# Side-chain changes in a minibinder against a phage portal protein

Target, a Paenibacillaceae phage portal protein (possibly one domain of it): MSMKMFFADNAVQAEPQDVVVSDRFLDASGRPAAWKLRAISEELNEEIRGASTKRTKGKGSSGVPELDYNAYLGRMVAACVVYPDLNDAELQQSYGVRGASAVVRKMLLAGEFANLAAKVQEINGFDRDVSEISDEVKN

Starting 75-residue minibinder: SSDAERKRRLRRFFRREARRYQRGRLDIAEARRAARGLDPVEQFAVEVFLKALERYGAARALLMQDFILEVAFSQ

A model of the two together, with the target as the first chain:
Amino acid sequence: MSMKMFFADNAVQAEPQDVVVSDRFLDASGRPAAWKLRAISEELNEEIRGASTKRTKGKGSSGVPELDYNAYLGRMVAACVVYPDLNDAELQQSYGVRGASAVVRKMLLAGEFANLAAKVQEINGFDRDVSEISDEVKN
Amino acid sequence: SSDAERKRRLRRFFRREARRYQRGRLDIAEARRAARGLDPVEQFAVEVFLKALERYGAARALLMQDFILEVAFSQ
């Protein structure tokens, strides 16, 4: 019985990926600064999904959970950004907002945010599910 | 309709069906009937989304919606 490969100490840790998200943030050399993006665990994903789910209030018994997708997406993106530190208070203050999800939406043009969100989902493996299902529908 | 308009219409449809799923009221046959007026690209996107919805639930299906649209509209 050999299952030591599944133990935490032996699991390969995914390294953050360097990705140029926007050409508007330049490093000291005048080149677009790379962001560092990571995948998240399912445990963190569940936590973010729970925090982004609204409930019918005041009823007491049968509140219906409803996902606030925009909140969920923003929080997932923010959780996946290792650098820049979106939780930095001075960064948030420079954009006049509070919260990592709010600051990333202020920093990026609409298309840049959409591309970042897509890359984050790709890093977390969600794009593979689409390919599989797409092939099933075609066949 | 422009591709942007078609995608916006599909996103509204996806969110409606995801909401119905969360409320225990998803009806695949009714969803397909509601989509009959859409073009073949849009119907493909709907079929992929409904499969994702049944297989993975609302949160994951909604995360996949932009990939689904990308695949459908690049055909």

The site was mostly helical. Binder helix 3 lay against target I133 and V137, while helix 4 met the target's aromatic Y69, Y72 and F126 and the acidic stretch around D129. Helix 1 reached a target strand at V64 and E66. All structures and binding outcomes here were predicted by a model, not measured.

## Step 1: V71I

Binder V71, on helix 4, only grazed target V130 and S134. Changing it to isoleucine was computed to be neutral against the starting design, which remained the incumbent (the best design so far). The longer side chain packed against both residues without evident benefit.

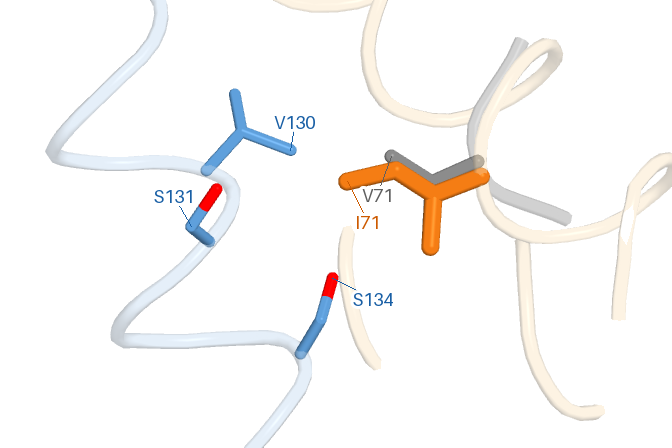
V71I beside target V130, S131 and S134, with the old side chain gray, the new one orange and target residues blue. In every panel, a dashed line is a polar contact in that particular model; some don't hold up in repeat predictions, and the text doesn't count them.

## Step 2: R60D

R60D reversed the charge of a helix 4 residue that formed a salt bridge with target D129. The predicted effect was strongly negative. The variant could not be placed reliably on the target, so repulsion from D129 was only a possible explanation.

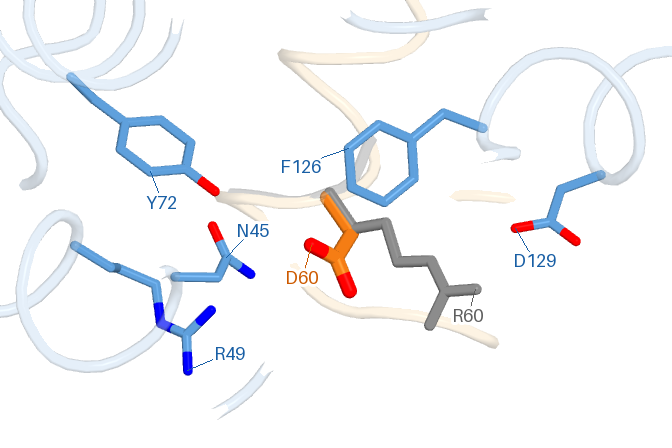
R60D laid onto the earlier design's pose, near target N45, R49, Y72, F126 and D129.

## Step 3: F44R and E47L

On binder helix 3, F44 rested against target S134, V137 and K138, and E47 against V137. Replacing them with arginine and leucine was computed to be unfavorable. L47 kept its contact, but R44 only brushed S134 and V137, suggesting that lost aromatic packing was the cost.

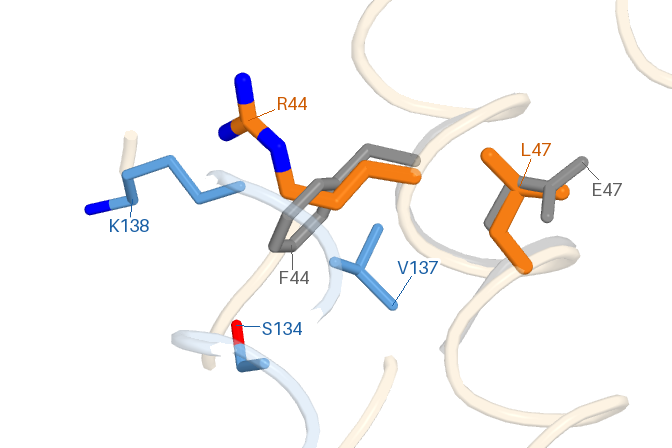
F44R and E47L with target S134, V137 and K138.

## Step 4: F44Y

F44Y added a hydroxyl to the ring covering target S134, V137 and K138. Its predicted effect was negative. Tyrosine retained that packing and gained a hydrogen bond to the S134 backbone, so the contacts did not explain the decline.

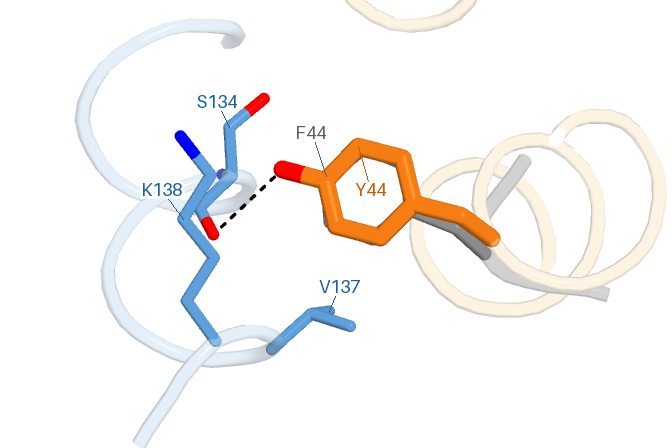
F44Y beside target S134, V137 and K138.

## Step 5: R19Q and E47L

R19Q altered a helix 1 residue salt-bridged to target E66, while E47L again altered a contact with target V137. The pair was computed to be neutral. Q19 scarcely reached E66, L47 still met V137, and binder K51 gained packing against target E136. The salt bridge appeared dispensable, and tolerance of E47L pointed to F44R as the likelier liability in step 3.

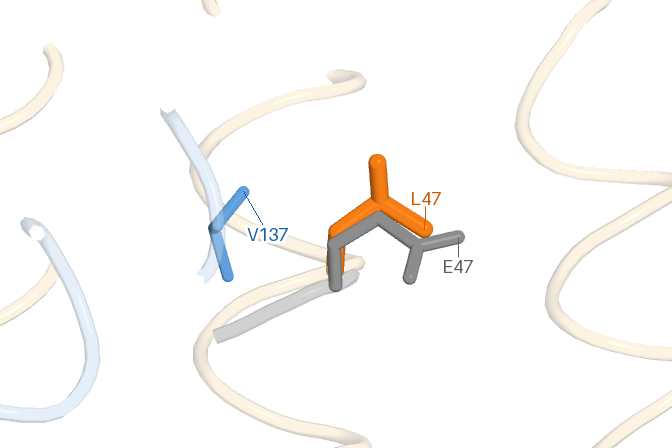
E47L next to target V137.

## Step 6: Y56N and Q65W

Binder Y56, on helix 3, lay against target D129 and I133, and Q65, on helix 4, skimmed target Y69. Substituting asparagine and tryptophan had a negative predicted effect. W65 packed against Y69, but N56 kept only a marginal contact with I133. Losing the ring at 56 was a plausible cause, though neither change was isolated.

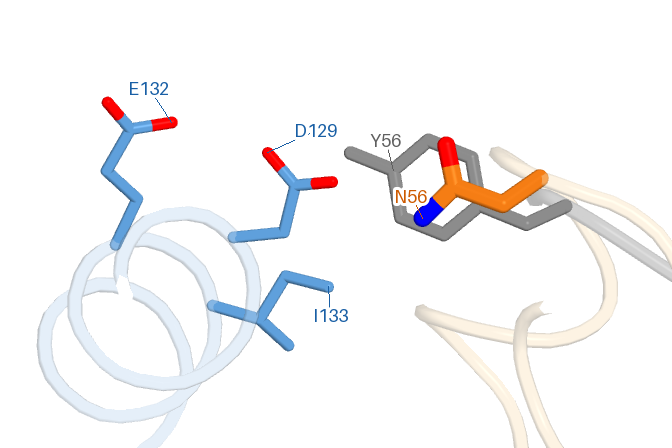
Y56N with target D129, E132 and I133.

## Step 7: R19P and Y56A

These changes replaced the arginine paired with target E66 and the tyrosine lying on target D129 and I133. Together they were computed to be unfavorable. Neither new residue held a stable contact, and binder R60 switched its salt bridge from target D129 to E42. The missing ring may again have mattered, although proline could also have disturbed helix 1.

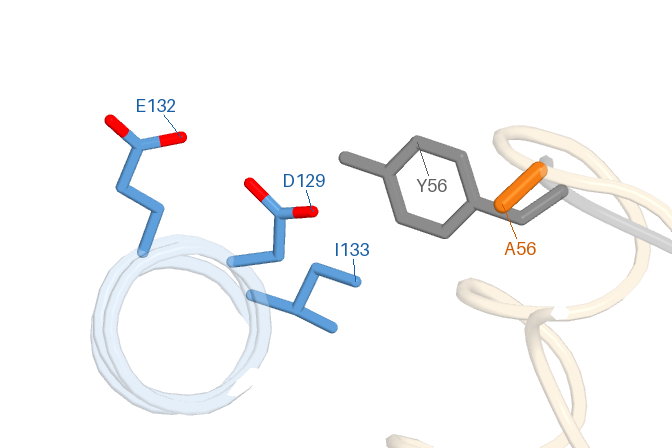
Y56A with target D129, E132 and I133.

## Step 8: L63Y and V71L

On binder helix 4, L63 sat among target Y72, Q121 and F126, with a backbone hydrogen bond to Q121, while V71 grazed target V130 and S134. Introducing tyrosine and leucine was computed to be highly unfavorable. No reliable binding arrangement emerged. A bulky, polar-tipped ring may have fitted poorly at 63, but V71L could have contributed.

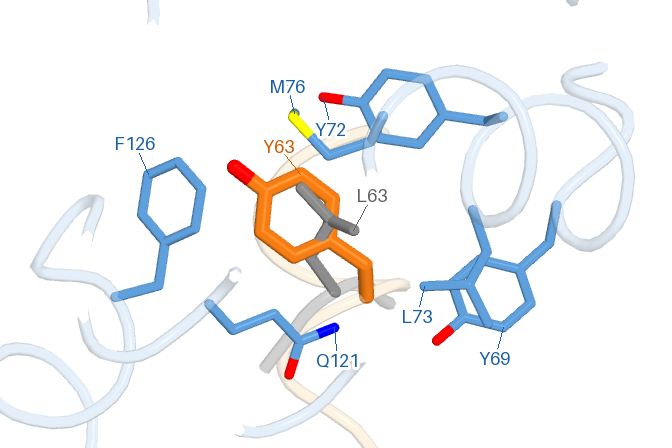
L63Y among target Y69, Y72, L73, M76, Q121 and F126.

## Step 9: R60V

R60V exchanged the arginine paired with target D129 for a small hydrophobic residue. The predicted effect was negligible. Binder V60 and M64 both gained packing against target F126, perhaps offsetting the lost salt bridge. Loss of that bridge alone therefore seemed insufficient to explain step 2.

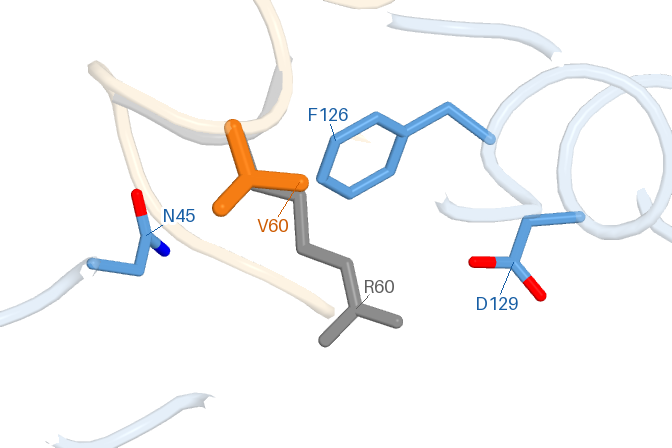
R60V near target N45, F126 and D129.

## Step 10: F67K

Binder F67, on helix 4, contacted target A118, Q121, E122, D127 and V130. Lysine here was computed to be favorable, and the variant became the incumbent, carrying F67K forward. K67 touched only D127 and V130. A flexible, positive side chain probably suited this acidic neighborhood better than a hydrophobic ring, despite its smaller footprint.

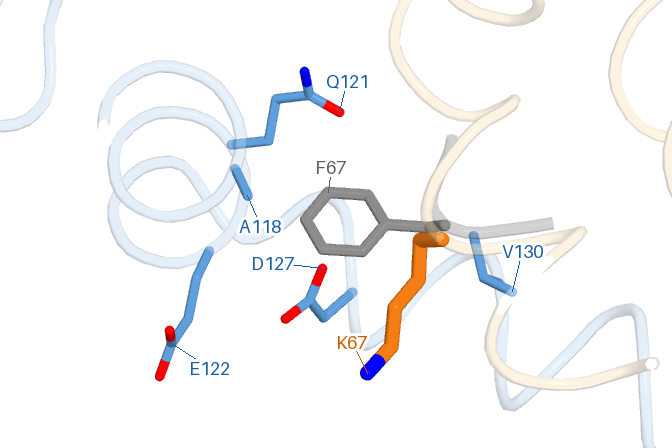
F67K with target A118, Q121, E122, D127 and V130.

## Step 11: R19Q

R19Q, now alone, replaced the salt-bridge partner of target E66. It was computed to make little difference and was not retained. Q19 had no lasting target contact, supporting the view that this peripheral charge pair contributed little.

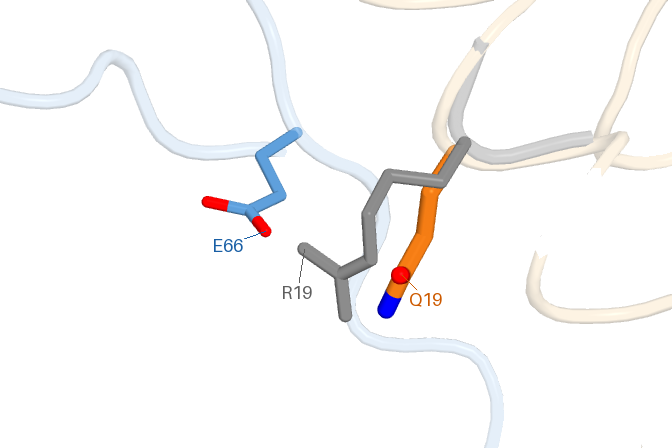
R19Q near target E66.

## Step 12: L62M and L63F

On helix 4, binder L62 held target Y69 through packing and a backbone hydrogen bond, and L63 lay against target Y69, Y72 and F126. With methionine and phenylalanine in their places, the predicted effect was strongly negative. M62 preserved both interactions, while F63 packed against target Y72, L73, M76, V120, Q121 and F126. The wider contacts did not explain the loss, though the ring may have crowded the pocket.

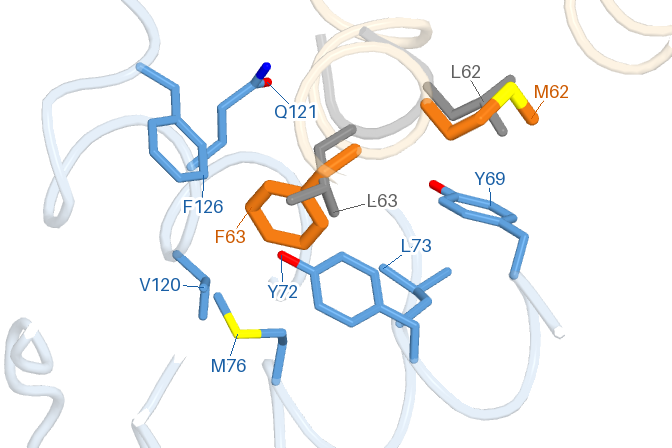
L62M and L63F among target Y69, Y72, L73, M76, V120, Q121 and F126.

## Step 13: L63F and K67E

L63F, in the same aromatic pocket, was combined with charge reversal at binder K67, which touched target D127 and V130. This pair was computed to be unfavorable. F63 made the same contacts as in step 12, and E67 kept only V130. Crowding at 63, repulsion from D127, or both could have been responsible.

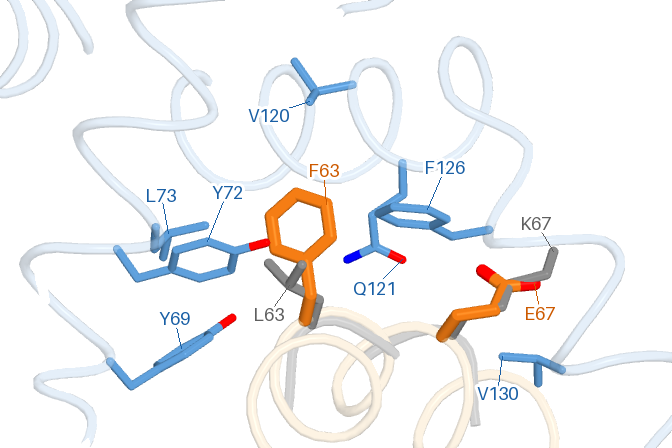
L63F and K67E with target Y69, Y72, L73, V120, Q121, F126 and V130.

## Step 14: A59D

Binder A59, on helix 4, was tucked against target R49 and Y72. The predicted effect of aspartate here was negative. D59 formed a salt bridge with R49 but lost Y72, suggesting that the charge pair did not repay the loss of a snug nonpolar contact.

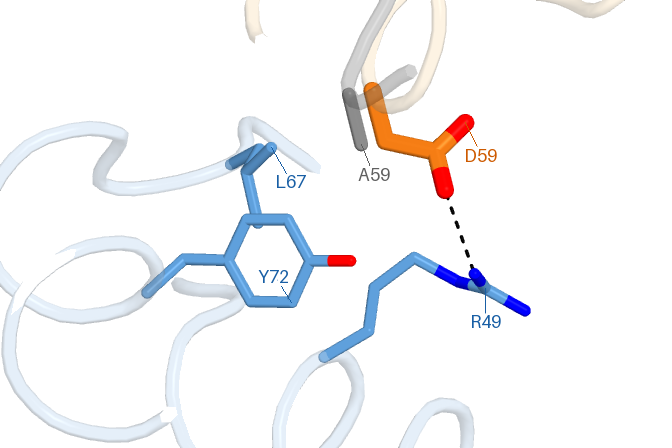
A59D beside target R49, L67 and Y72.

## Step 15: A52I and R60A

Binder A52, on helix 3, lightly touched target I133, while R60 contacted target F126 and paired with D129. Isoleucine and alanine at these positions were computed to be neutral, leaving the incumbent in place. I52 packed against target V130 and I133, and binder K67 bridged to target D127. However, A60 held no contact and binder Y56 left I133, so gains and losses may have cancelled.

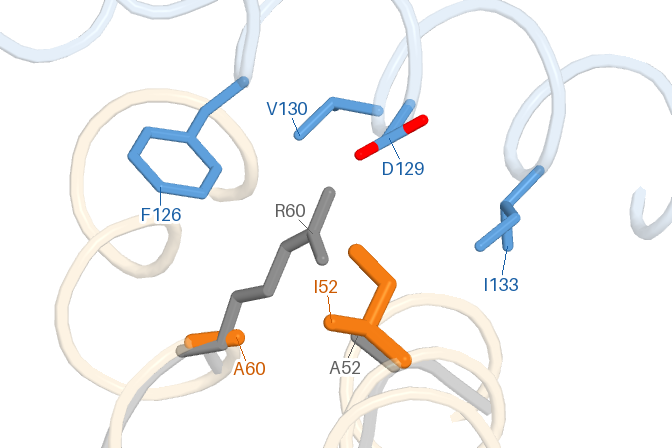
A52I and R60A with target F126, D129, V130 and I133.

## Step 16: K51G

K51G removed a helix 3 side chain that lay along target I133 and V137. The change was computed to be unfavorable. G51 hardly reached I133, and binder R55 took over from Y56 in contacting it. Lysine's hydrocarbon stem probably supplied useful packing, and glycine may also have loosened the helix.

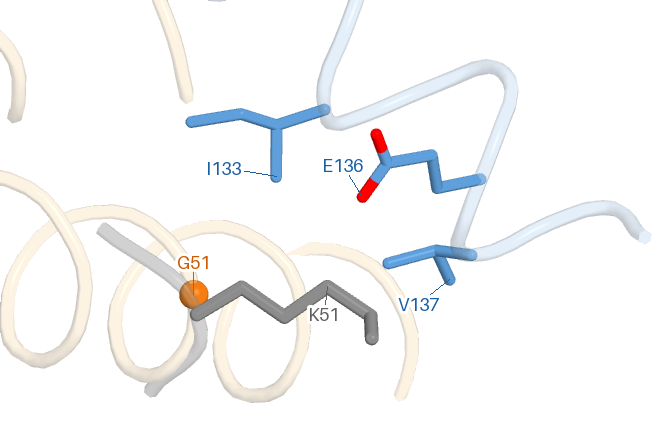
K51G near target I133, E136 and V137.

## Step 17: L62F

L62F enlarged the leucine that packed against target Y69 and hydrogen-bonded to it through the backbone. The predicted effect was negative. F62 still touched Y69, but the hydrogen bond disappeared, as did binder L63's contact with Y69. The ring may have shifted the local fit.

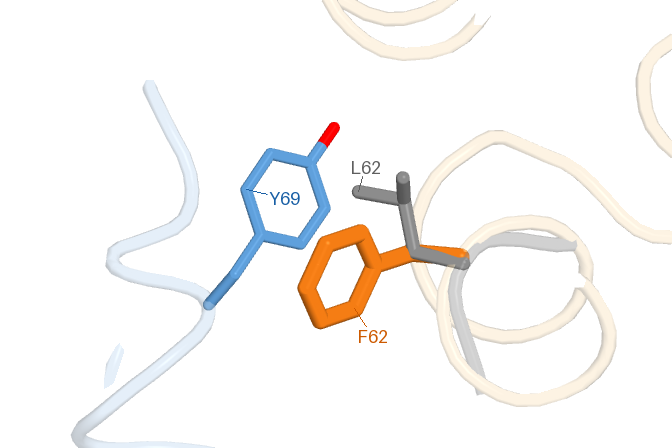
L62F next to target Y69.

## Step 18: R60A and M64R

On helix 4, binder R60 touched target F126 and paired with D129, while M64 covered target D129 and V130. Changing them to alanine and arginine was computed to be unfavorable. A60 made no stable contact, and R64 took over the salt bridge while packing against F126, D129 and V130. Because R60A was tolerated in step 15, a charge in methionine's partly hydrophobic setting was the likelier cost.

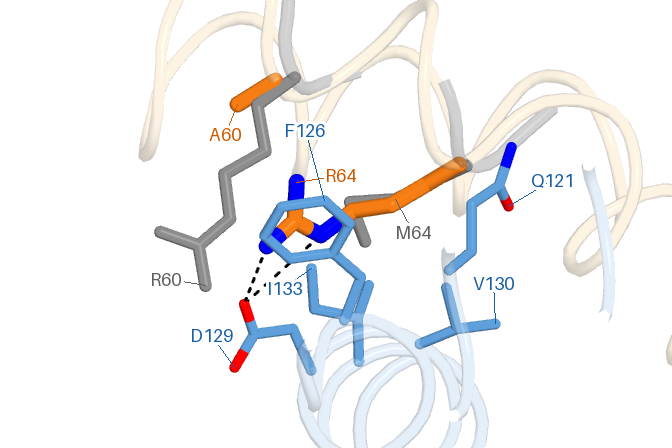
R60A and M64R with target Q121, F126, D129, V130 and I133.

## Step 19: Y56F and R60D

Y56F removed the hydroxyl from the ring against target D129 and I133, and R60D replaced the arginine contacting target F126 and D129. The predicted effect was positive, and both changes entered the incumbent. F56 kept the D129 contact. D60 formed a salt bridge with target R49, hydrogen-bonded to target N45 and Y72, and touched F126, although it lay near the like-charged target E42. Binder K67 also gained a salt bridge to target D127.

This polar network plausibly helped, yet R60D alone had been strongly unfavorable in the step 2 prediction. Its value apparently depended on F56, K67 or both, and neither new change could be credited separately.

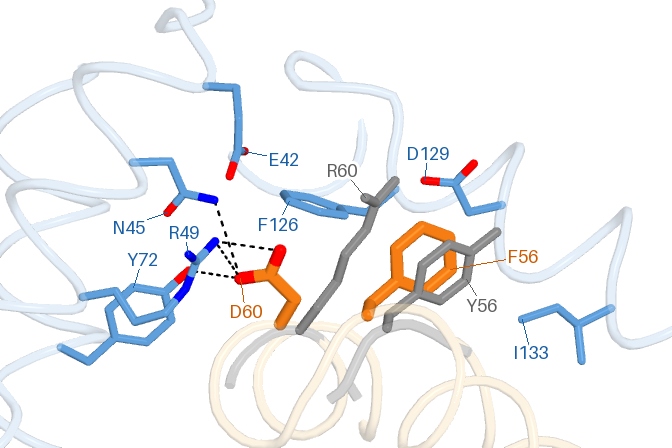
Y56F and R60D with target E42, N45, R49, Y72, F126, D129 and I133.

## Final design and target preferences

The best design carried Y56F, R60D and F67K: SSDAERKRRLRRFFRREARRYQRGRLDIAEARRAARGLDPVEQFAVEVFLKALERFGAADALLMQDKILEVAFSQ

It was computed to be far more favorable than the start, with a confidently predicted interface.

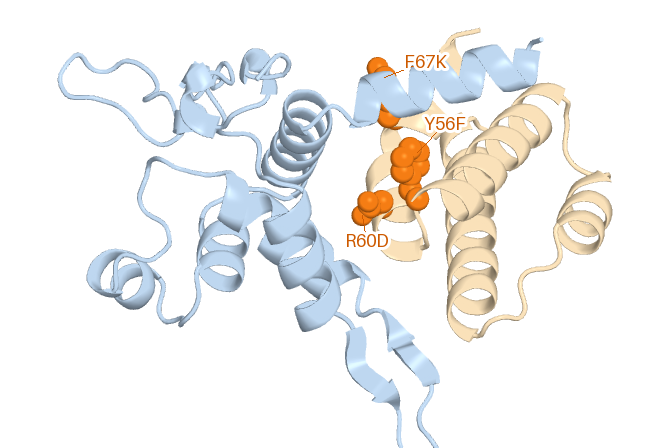
The final complex, with the target pale blue, the binder pale orange and the side chains that differ from the start as orange spheres.

The predictions favored a closely fitted nonpolar core on binder helix 4: small A59 against target R49 and Y72, leucines at 62 and 63 against target Y69, Y72 and F126, and M64 over target F126 and V130. On helix 3, they favored phenylalanine at 44, a long side chain at 51 along target I133 and V137, and probably an aromatic ring at 56. Around this core, they favored lysine at 67 near target D127 and, in the design carrying F56 and K67, aspartate at 60 facing target R49. Binder positions 19, 47, 52 and 71 tolerated some changes without gain.

The predictions argued against aromatic residues at binder positions 62 and 63, aspartate at 59, arginine or tyrosine at 44, glycine at 51, small residues at 56 and arginine at 64, though several of these were tested only in pairs. Extra contacts often accompanied poorer predicted binding, so matching side-chain size and charge to the local surface appeared to matter more than touching more of the target.